# Editing an antibody Fv against a MoaD/ThiS family protein

The target is a bacterial MoaD/ThiS family protein.

Target sequence: MSTGTATVRVELFGVPQLLTGRRQVEVPGRTLREVAGALAREFPALAGSVVDPATGWINGGYLFVVDGRFTRDPSCPVGPESSVLLVSAQAGGAS

Starting Fv, with its heavy chain (HC) and light chain (LC) each numbered sequentially: VH: QVQLVQSGAEVKKPGASVKVSCKAFGYTFTVRYIHWVRQAPGQGLEWVGWINPNSGDTNYAQKFQGRVTMTRDTSISTAYMELSRLRSDDTAVYYCARYGSRDSHSLIWGQGTMVTVSS VL: DIQMTQSPSSVSASVGDRVTIACRASESIEVSVNWYQQRPGKAPQLLIFAAYILESGVPSRFSGSGSGTDFTLTINSLQPEDFATYYCQQFYEDPYTFGGGTKLEIK

Folding the sequences together gives this model.
Amino acid sequence: MSTGTATVRVELFGVPQLLTGRRQVEVPGRTLREVAGALAREFPALAGSVVDPATGWINGGYLFVVDGRFTRDPSCPVGPESSVLLVSAQAGGAS
Amino acid sequence: QVQLVQSGAEVKKPGASVKVSCKAFGYTFTVRYIHWVRQAPGQGLEWVGWINPNSGDTNYAQKFQGRVTMTRDTSISTAYMELSRLRSDDTAVYYCARYGSRDSHSLIWGQGTMVTVSS
Amino acid sequence: DIQMTQSPSSVSASVGDRVTIACRASESIEVSVNWYQQRPGKAPQLLIFAAYILESGVPSRFSGSGSGTDFTLTINSLQPEDFATYYCQQFYEDPYTFGGGTKLEIK
């Protein structure tokens, strides 16, 4: 049985997936802000590039989707049953 | 495995109400929102609203405010949509849907419930 | 409310063709667009999540692109089973509006 520490499963797409080499990860957090901080701490490749160390939040060009809904709210509550995605917002290509 | 099963077709008169059920199988019912979407014959898809089955919180499209009520019974893993003061332009197939991530194959639609409102 | 304008409203194409369907949002929604396929008499099914992420089990001939306000769904090498109506839907903010649909007819 696990230690009972609540973690949030985060599925990674685009740049976050490439930088970590992971399709999904588990990190602690009761809000999206806490999750973003934990992602940067546990996966140094995300610090700076995906999570801004100055704000403790995701950079422009990325977004969270929680339970199938986009949210801009760092205080959005999350838990072990939440579906949390971190995706790259692709800029349109020249071709 | 993951499945949403809706109640059967309904025929109603203008002014009546209808309550459509959506029973969830194959997953923990409370972990995903249930959305309701309708489609009038020959027409496109129209979002009606969502319910958070864990909290019971809802959000409805403005055109349905005051006429739609979404509820759930977590003990039987079932969501409900009730639409009141029916009129002929409410004739549509009503779908429930669960949204989620691609890894869980979690985006599932119910089979649809035809509601016909005839004068 | 965010309006989703979808074009064309219908298209007729042959097996093997490449088809592109467009969807425009009335304001920037980043990549918060889903694409659905609906076959006659069936419920819609998700093809593309978040503008470009292919849903599991969807053939690789389907792809999506776009960010901001302009989005496309592309079907490479059209197959007979691709006869259907296609919808975009934004999930940036409530109400989660759909585009008007594109009916794809196979010649």

All structures and effects on binding here are computed predictions, and none has been tested by experiment.

## Step 1: LC I53M

With LC I53M, the modelled interaction gets weaker. In the starting design, our first template, LC Ile53 of CDR-L2 rests against target Phe13 and Val87. The methionine variant cannot be placed reliably, so its contacts are unknown. Both side chains are hydrophobic, which suggests that the compact, branched shape of isoleucine also matters. The template stays as it is.

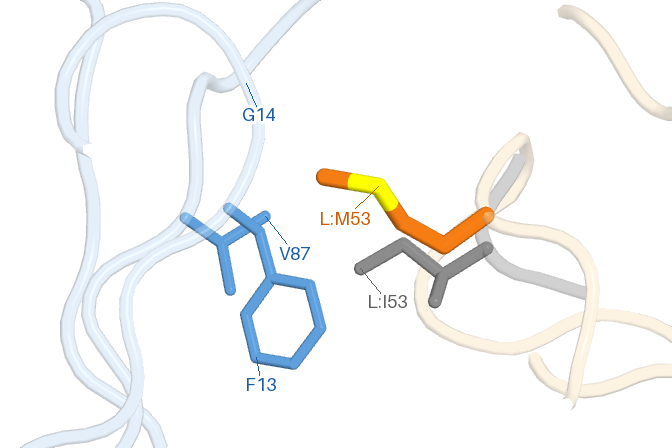
LC I53M beside target Phe13, Gly14 and Val87, with the old side chain in gray, the new one in orange and target residues in blue. In every panel, a dashed line is a polar contact in that particular model; the text follows the consensus of the predictions, so the two can differ.

## Step 2: LC I53W + LC Y92E

The calculation disfavors LC I53W + LC Y92E, and neither edit is kept. Besides the hydrophobic contact of LC Ile53, this step alters LC Tyr92 in CDR-L3, which lies against target Phe70 and hydrogen-bonds to target Arg72. No dependable pose emerges. Tryptophan may be too bulky, or glutamate may suit an aromatic neighbor poorly, but the effects cannot be separated.

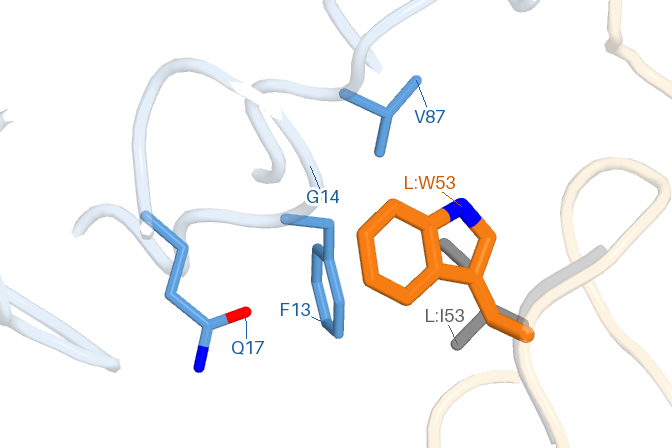
LC I53W near target Phe13, Gly14, Gln17 and Val87, with the variant superimposed on the template's pose.

## Step 3: HC R32T + LC F91Y

The variant HC R32T + LC F91Y is predicted to bind more weakly, so the template stands. HC Arg32 in CDR-H1 hydrogen-bonds to the backbone of target Glu81, while LC Phe91 in CDR-L3 nestles among target Val65, Arg69 and Phe70. The variant's placement is uncertain. Threonine probably lacks the reach for that bond, and a tyrosine hydroxyl may be hard to accommodate; either could be responsible.

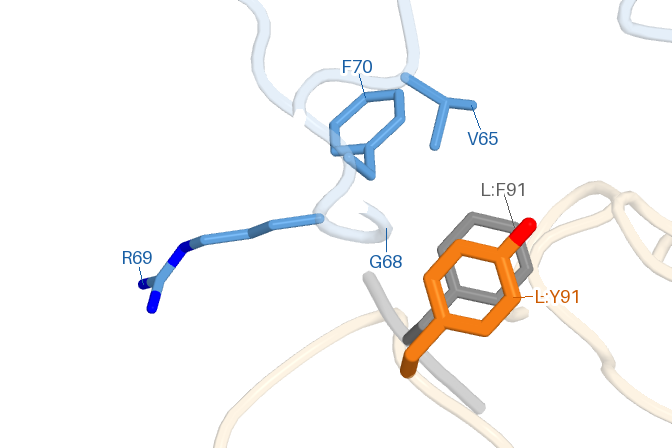
LC F91Y with target Val65, Gly68, Arg69 and Phe70.

## Step 4: LC Y92I

LC Y92I is about level with the template by the score and is not carried forward. Isoleucine retains the contact with target Phe70 but cannot hydrogen-bond to target Arg72. Elsewhere, LC Tyr52 loses its packing against target Ser88 and Gln90. These losses seem to cost little, suggesting that the hydroxyl of LC Tyr92 is dispensable.

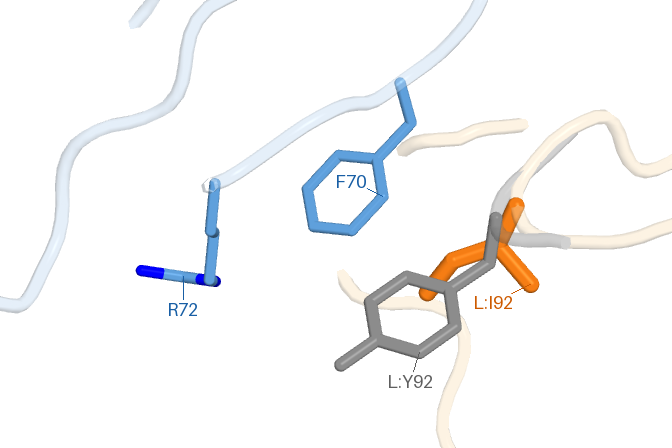
LC Y92I next to target Phe70 and Arg72.

## Step 5: LC E30D

LC E30D is predicted to destabilize the complex and is dropped. LC Glu30 in CDR-L1 only grazes target Leu63 and Phe70, and the aspartate variant has no trustworthy pose. Such faint contacts do not explain the result. Since the charge is conserved, side-chain length or loop conformation may be involved.

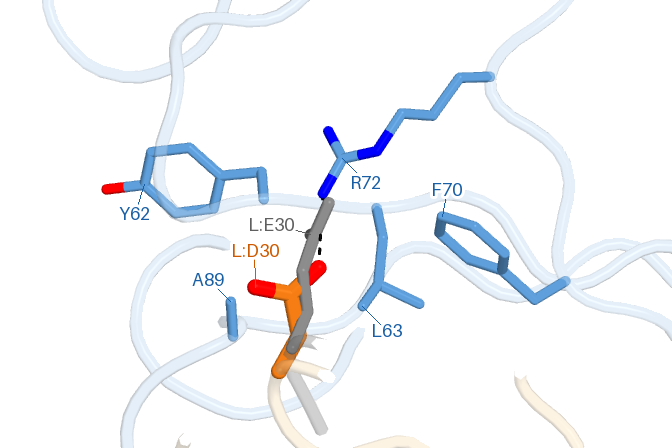
LC E30D with target Tyr62, Leu63, Phe70, Arg72 and Ala89.

## Step 6: HC S101L

The modelled interaction gets far stronger with HC S101L, and this variant becomes the template. Neither serine nor leucine at this CDR-H3 position holds a consistent contact with the target, although nearby HC Tyr99 gains packing against target Ser83. Direct contacts do not account for so large an effect. Leucine may act indirectly, by influencing how the loop sits.

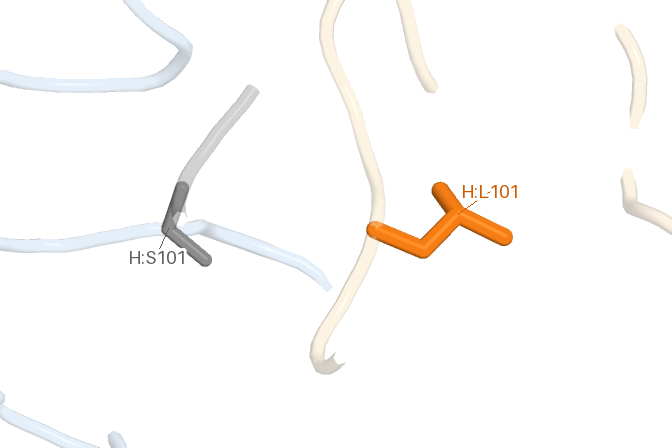
HC S101L, with the earlier binder superimposed on the variant's pose and no target residue near enough to draw.

## Step 7: HC R102Y + LC F91S

By the score, HC R102Y + LC F91S is far inferior, and the template is retained. HC Arg102 in CDR-H3 sits near the like charge of target Arg9, which tyrosine merely brushes. LC Phe91 contacts target Val65 and Phe70 and shares a backbone hydrogen bond with the latter; serine keeps only the packing against target Phe70.

Other contacts shift too. HC Ser104 gains hydrogen bonding to target Glu11, and HC Arg32 replaces HC Tyr99 against target Ser83, while LC Tyr52 leaves target Val87 and LC Tyr92 leaves target Phe70. Lost hydrophobic packing plausibly outweighs any relief of repulsion, though neither edit is tested alone.

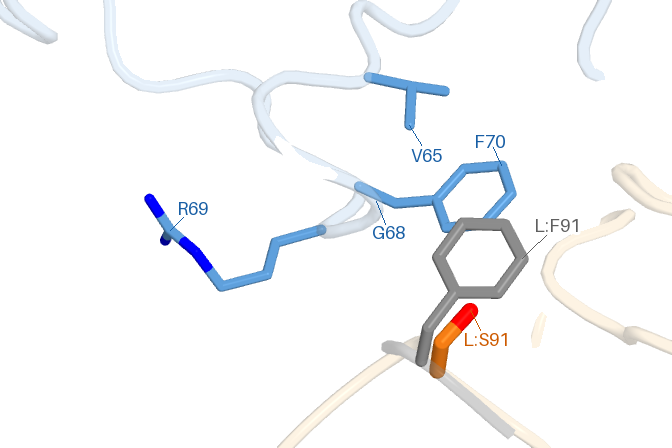
LC F91S with target Val65, Gly68, Arg69 and Phe70.

## Step 8: HC R32G + LC S32V

With HC R32G + LC S32V, the Fv is predicted to bind more tightly, and both edits enter the template. Before the change, HC Arg32 forms a salt bridge with target Asp67 and bonds to the backbone of target Glu81. Glycine gives these up and hardly reaches target Asp67. In CDR-L1, valine turns the glancing contact of LC Ser32 with target Phe70 into firm packing.

Meanwhile, HC Arg102 gains a hydrogen bond to the backbone of target Pro80, HC His105 trades a bond to target Glu11 for contact with target Phe13, and HC Tyr99 withdraws from target Asp67 and Ser83. Better nonpolar coverage of the target's phenylalanines may explain the gain, but the credit belongs to the pair.

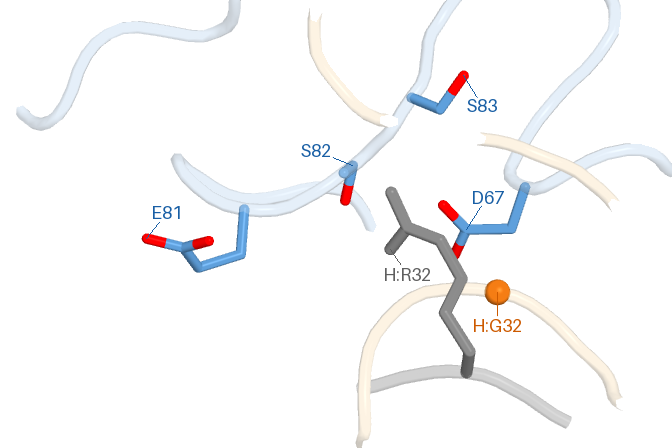
HC R32G near target Asp67, Glu81, Ser82 and Ser83.

## Step 9: HC R102Y + LC D94G

HC R102Y + LC D94G is strongly disfavored by the calculation and is set aside. Despite lying near target Arg9, HC Arg102 bonds to the backbone of target Pro80 and leans on target Glu81. LC Asp94 in CDR-L3 forms a salt bridge with target Arg69, which glycine cannot do. The variant yields no reliable pose. Both variants containing HC R102Y fare badly, yet each has another edit that could explain the loss.

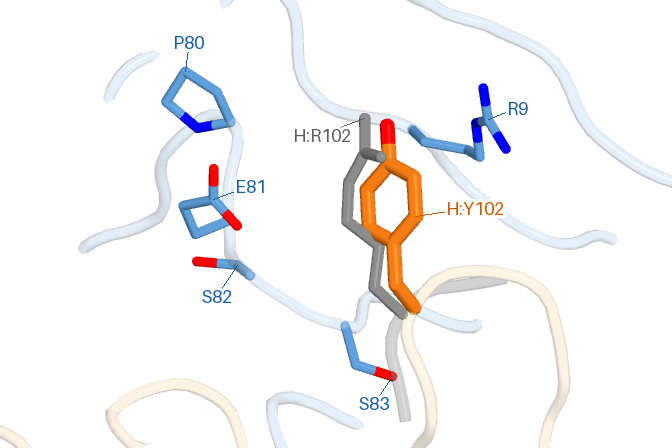
HC R102Y with target Arg9, Pro80, Glu81, Ser82 and Ser83.

## Step 10: HC G32D

HC G32D makes the modelled interaction far weaker, so glycine stays. HC Gly32 lies just within reach of target Asp67. Although the variant cannot be positioned with confidence, repulsion between carboxylates is a reasonable inference, especially as arginine at this position pairs with that same target aspartate.

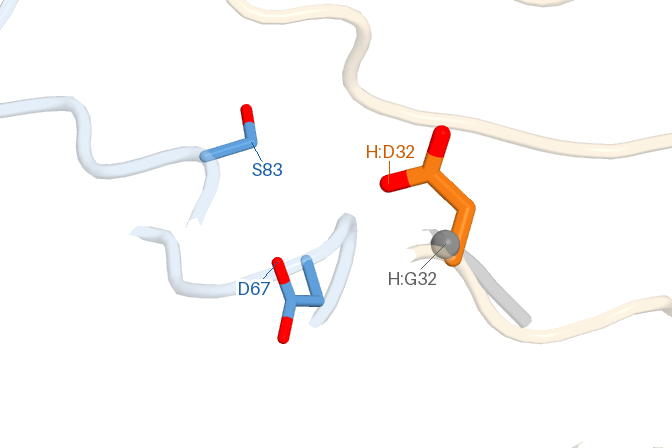
HC G32D beside target Asp67 and Ser83.

## Step 11: LC I53T

LC I53T is predicted to destabilize the complex greatly, leaving the template unchanged. LC Ile53 still covers target Phe13 and Val87, whereas the variant finds no convincing pose. Threonine keeps the branching but is smaller and polar. Together with the methionine result, this suggests that the patch needs both nonpolar surface and a close fit in shape.

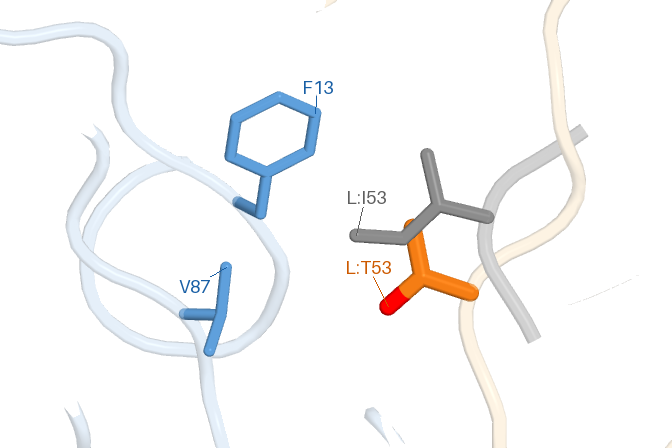
LC I53T next to target Phe13 and Val87.

## Step 12: HC H105L

Predicted binding is essentially unchanged by HC H105L, and the template keeps histidine. HC His105 in CDR-H3 lies against target Phe13 and Leu85, while leucine only skims the latter. The contacts do not show why this loss is tolerated; the histidine's packing may simply contribute little.

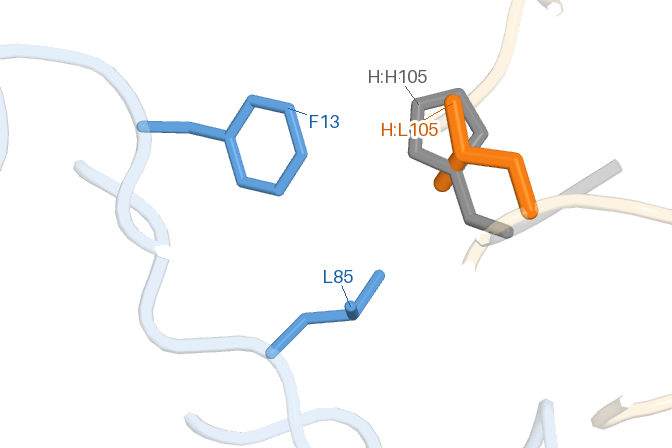
HC H105L with target Phe13 and Leu85.

## Step 13: LC Y92F

The calculation has no clear preference for or against LC Y92F, so tyrosine remains. Both rings sit against target Phe70. As with isoleucine in step 4, a sizable nonpolar side chain appears to be enough here, with or without a hydroxyl.

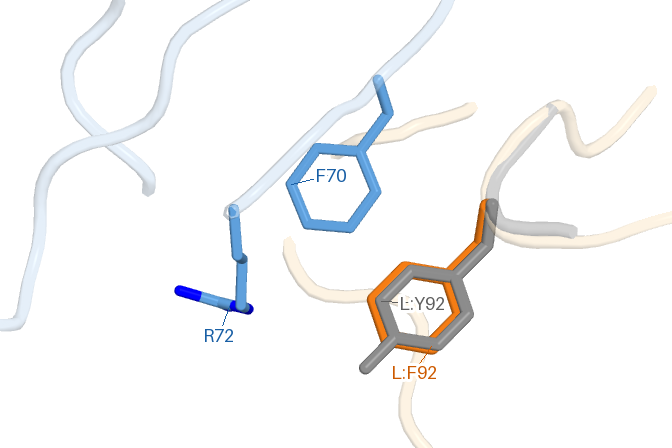
LC Y92F near target Phe70 and Arg72.

## Step 14: LC Y52L

An Fv carrying LC Y52L is predicted to bind more weakly, and the edit is not kept. LC Tyr52 in CDR-L2 presses against target Val87 and hydrogen-bonds to the backbone of target Ser88. Leucine does neither, making only faint contact with target Gln90 and Ala91. This site seems to use tyrosine's ability to combine packing with hydrogen bonding.

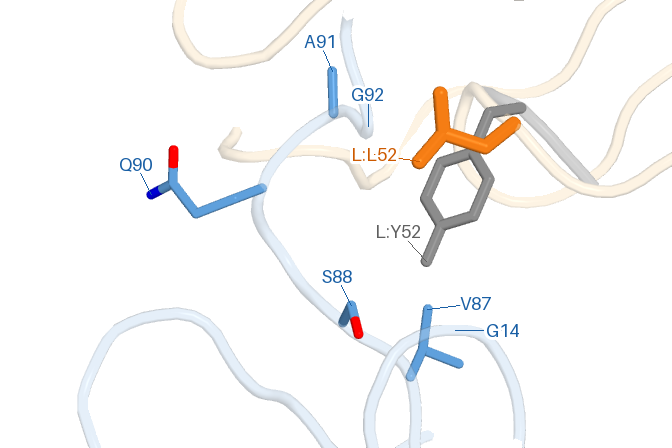
LC Y52L with target Gly14, Val87, Ser88, Gln90, Ala91 and Gly92.

## Step 15: HC Y33E

HC Y33E is predicted to stabilize the complex and joins the template. HC Tyr33 in CDR-H1 rests against target Arg69, and glutamate replaces that packing with a salt bridge. Charge pairing is the likely reason for the gain, even though LC Asp94 already engages the same target arginine.

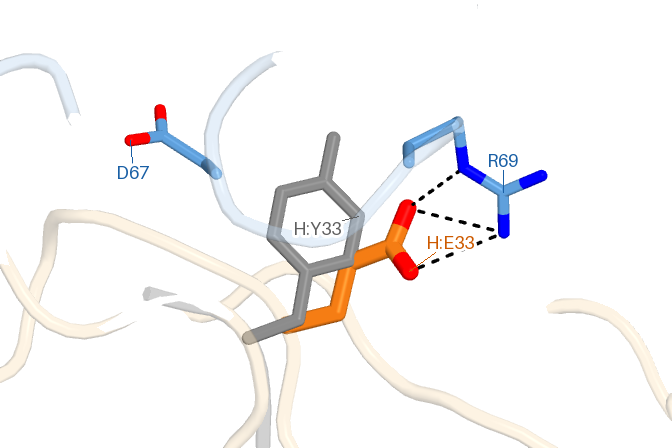
HC Y33E beside target Asp67 and Arg69.

## HC R32G + HC Y33E + HC S101L + LC S32V

The best design of the series carries these four edits. It is far superior to the start by the score, and its interface is modelled with confidence.

Final sequence: VH: QVQLVQSGAEVKKPGASVKVSCKAFGYTFTVGEIHWVRQAPGQGLEWVGWINPNSGDTNYAQKFQGRVTMTRDTSISTAYMELSRLRSDDTAVYYCARYGLRDSHSLIWGQGTMVTVSS VL: DIQMTQSPSSVSASVGDRVTIACRASESIEVVVNWYQQRPGKAPQLLIFAAYILESGVPSRFSGSGSGTDFTLTINSLQPEDFATYYCQQFYEDPYTFGGGTKLEIK

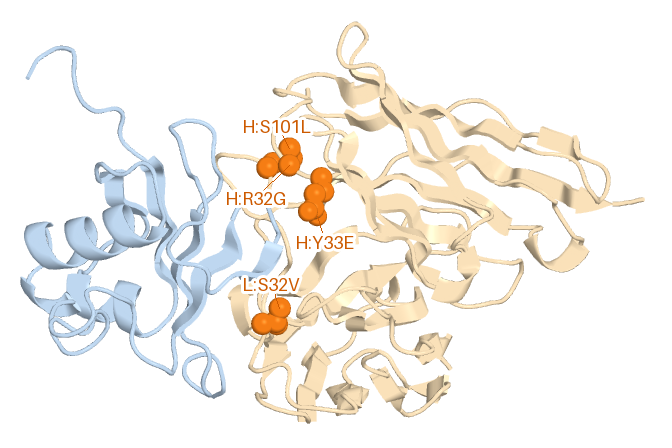
The whole final complex, with the target in pale blue, the binder in pale orange and side chains that differ from the start as orange spheres.

## What this target wants from a binder

The predictions favor nonpolar coverage of the target's strands, mostly from the light chain. LC Phe91, Val32 and Tyr92 gather around target Phe70, LC Phe49 covers target Val65 and Leu85, and LC Ile53 fits target Phe13 and Val87. Isoleucine is preferred at LC position 53, as is tyrosine at LC position 52, where it also bonds to the target backbone. There is more freedom at LC position 92, which accepts isoleucine or phenylalanine, and HC position 105, which accepts leucine.

Around this patch, the favored design meets the target's arginines with acids: HC Glu33 and LC Asp94 pair with target Arg69, LC Glu30 with target Arg72, and HC Asp103 with target Arg9. Leucine is strongly favored over serine at HC position 101, perhaps for loop shape, since its contact in the final model is a hydrogen bond from its backbone to target Ser83.

The predictions argue against aspartate at HC position 32 or LC position 30, methionine or threonine at LC position 53, and leucine at LC position 52. Replacing LC Phe91, LC Asp94 or HC Arg102 also looks risky, although that evidence comes only from paired edits.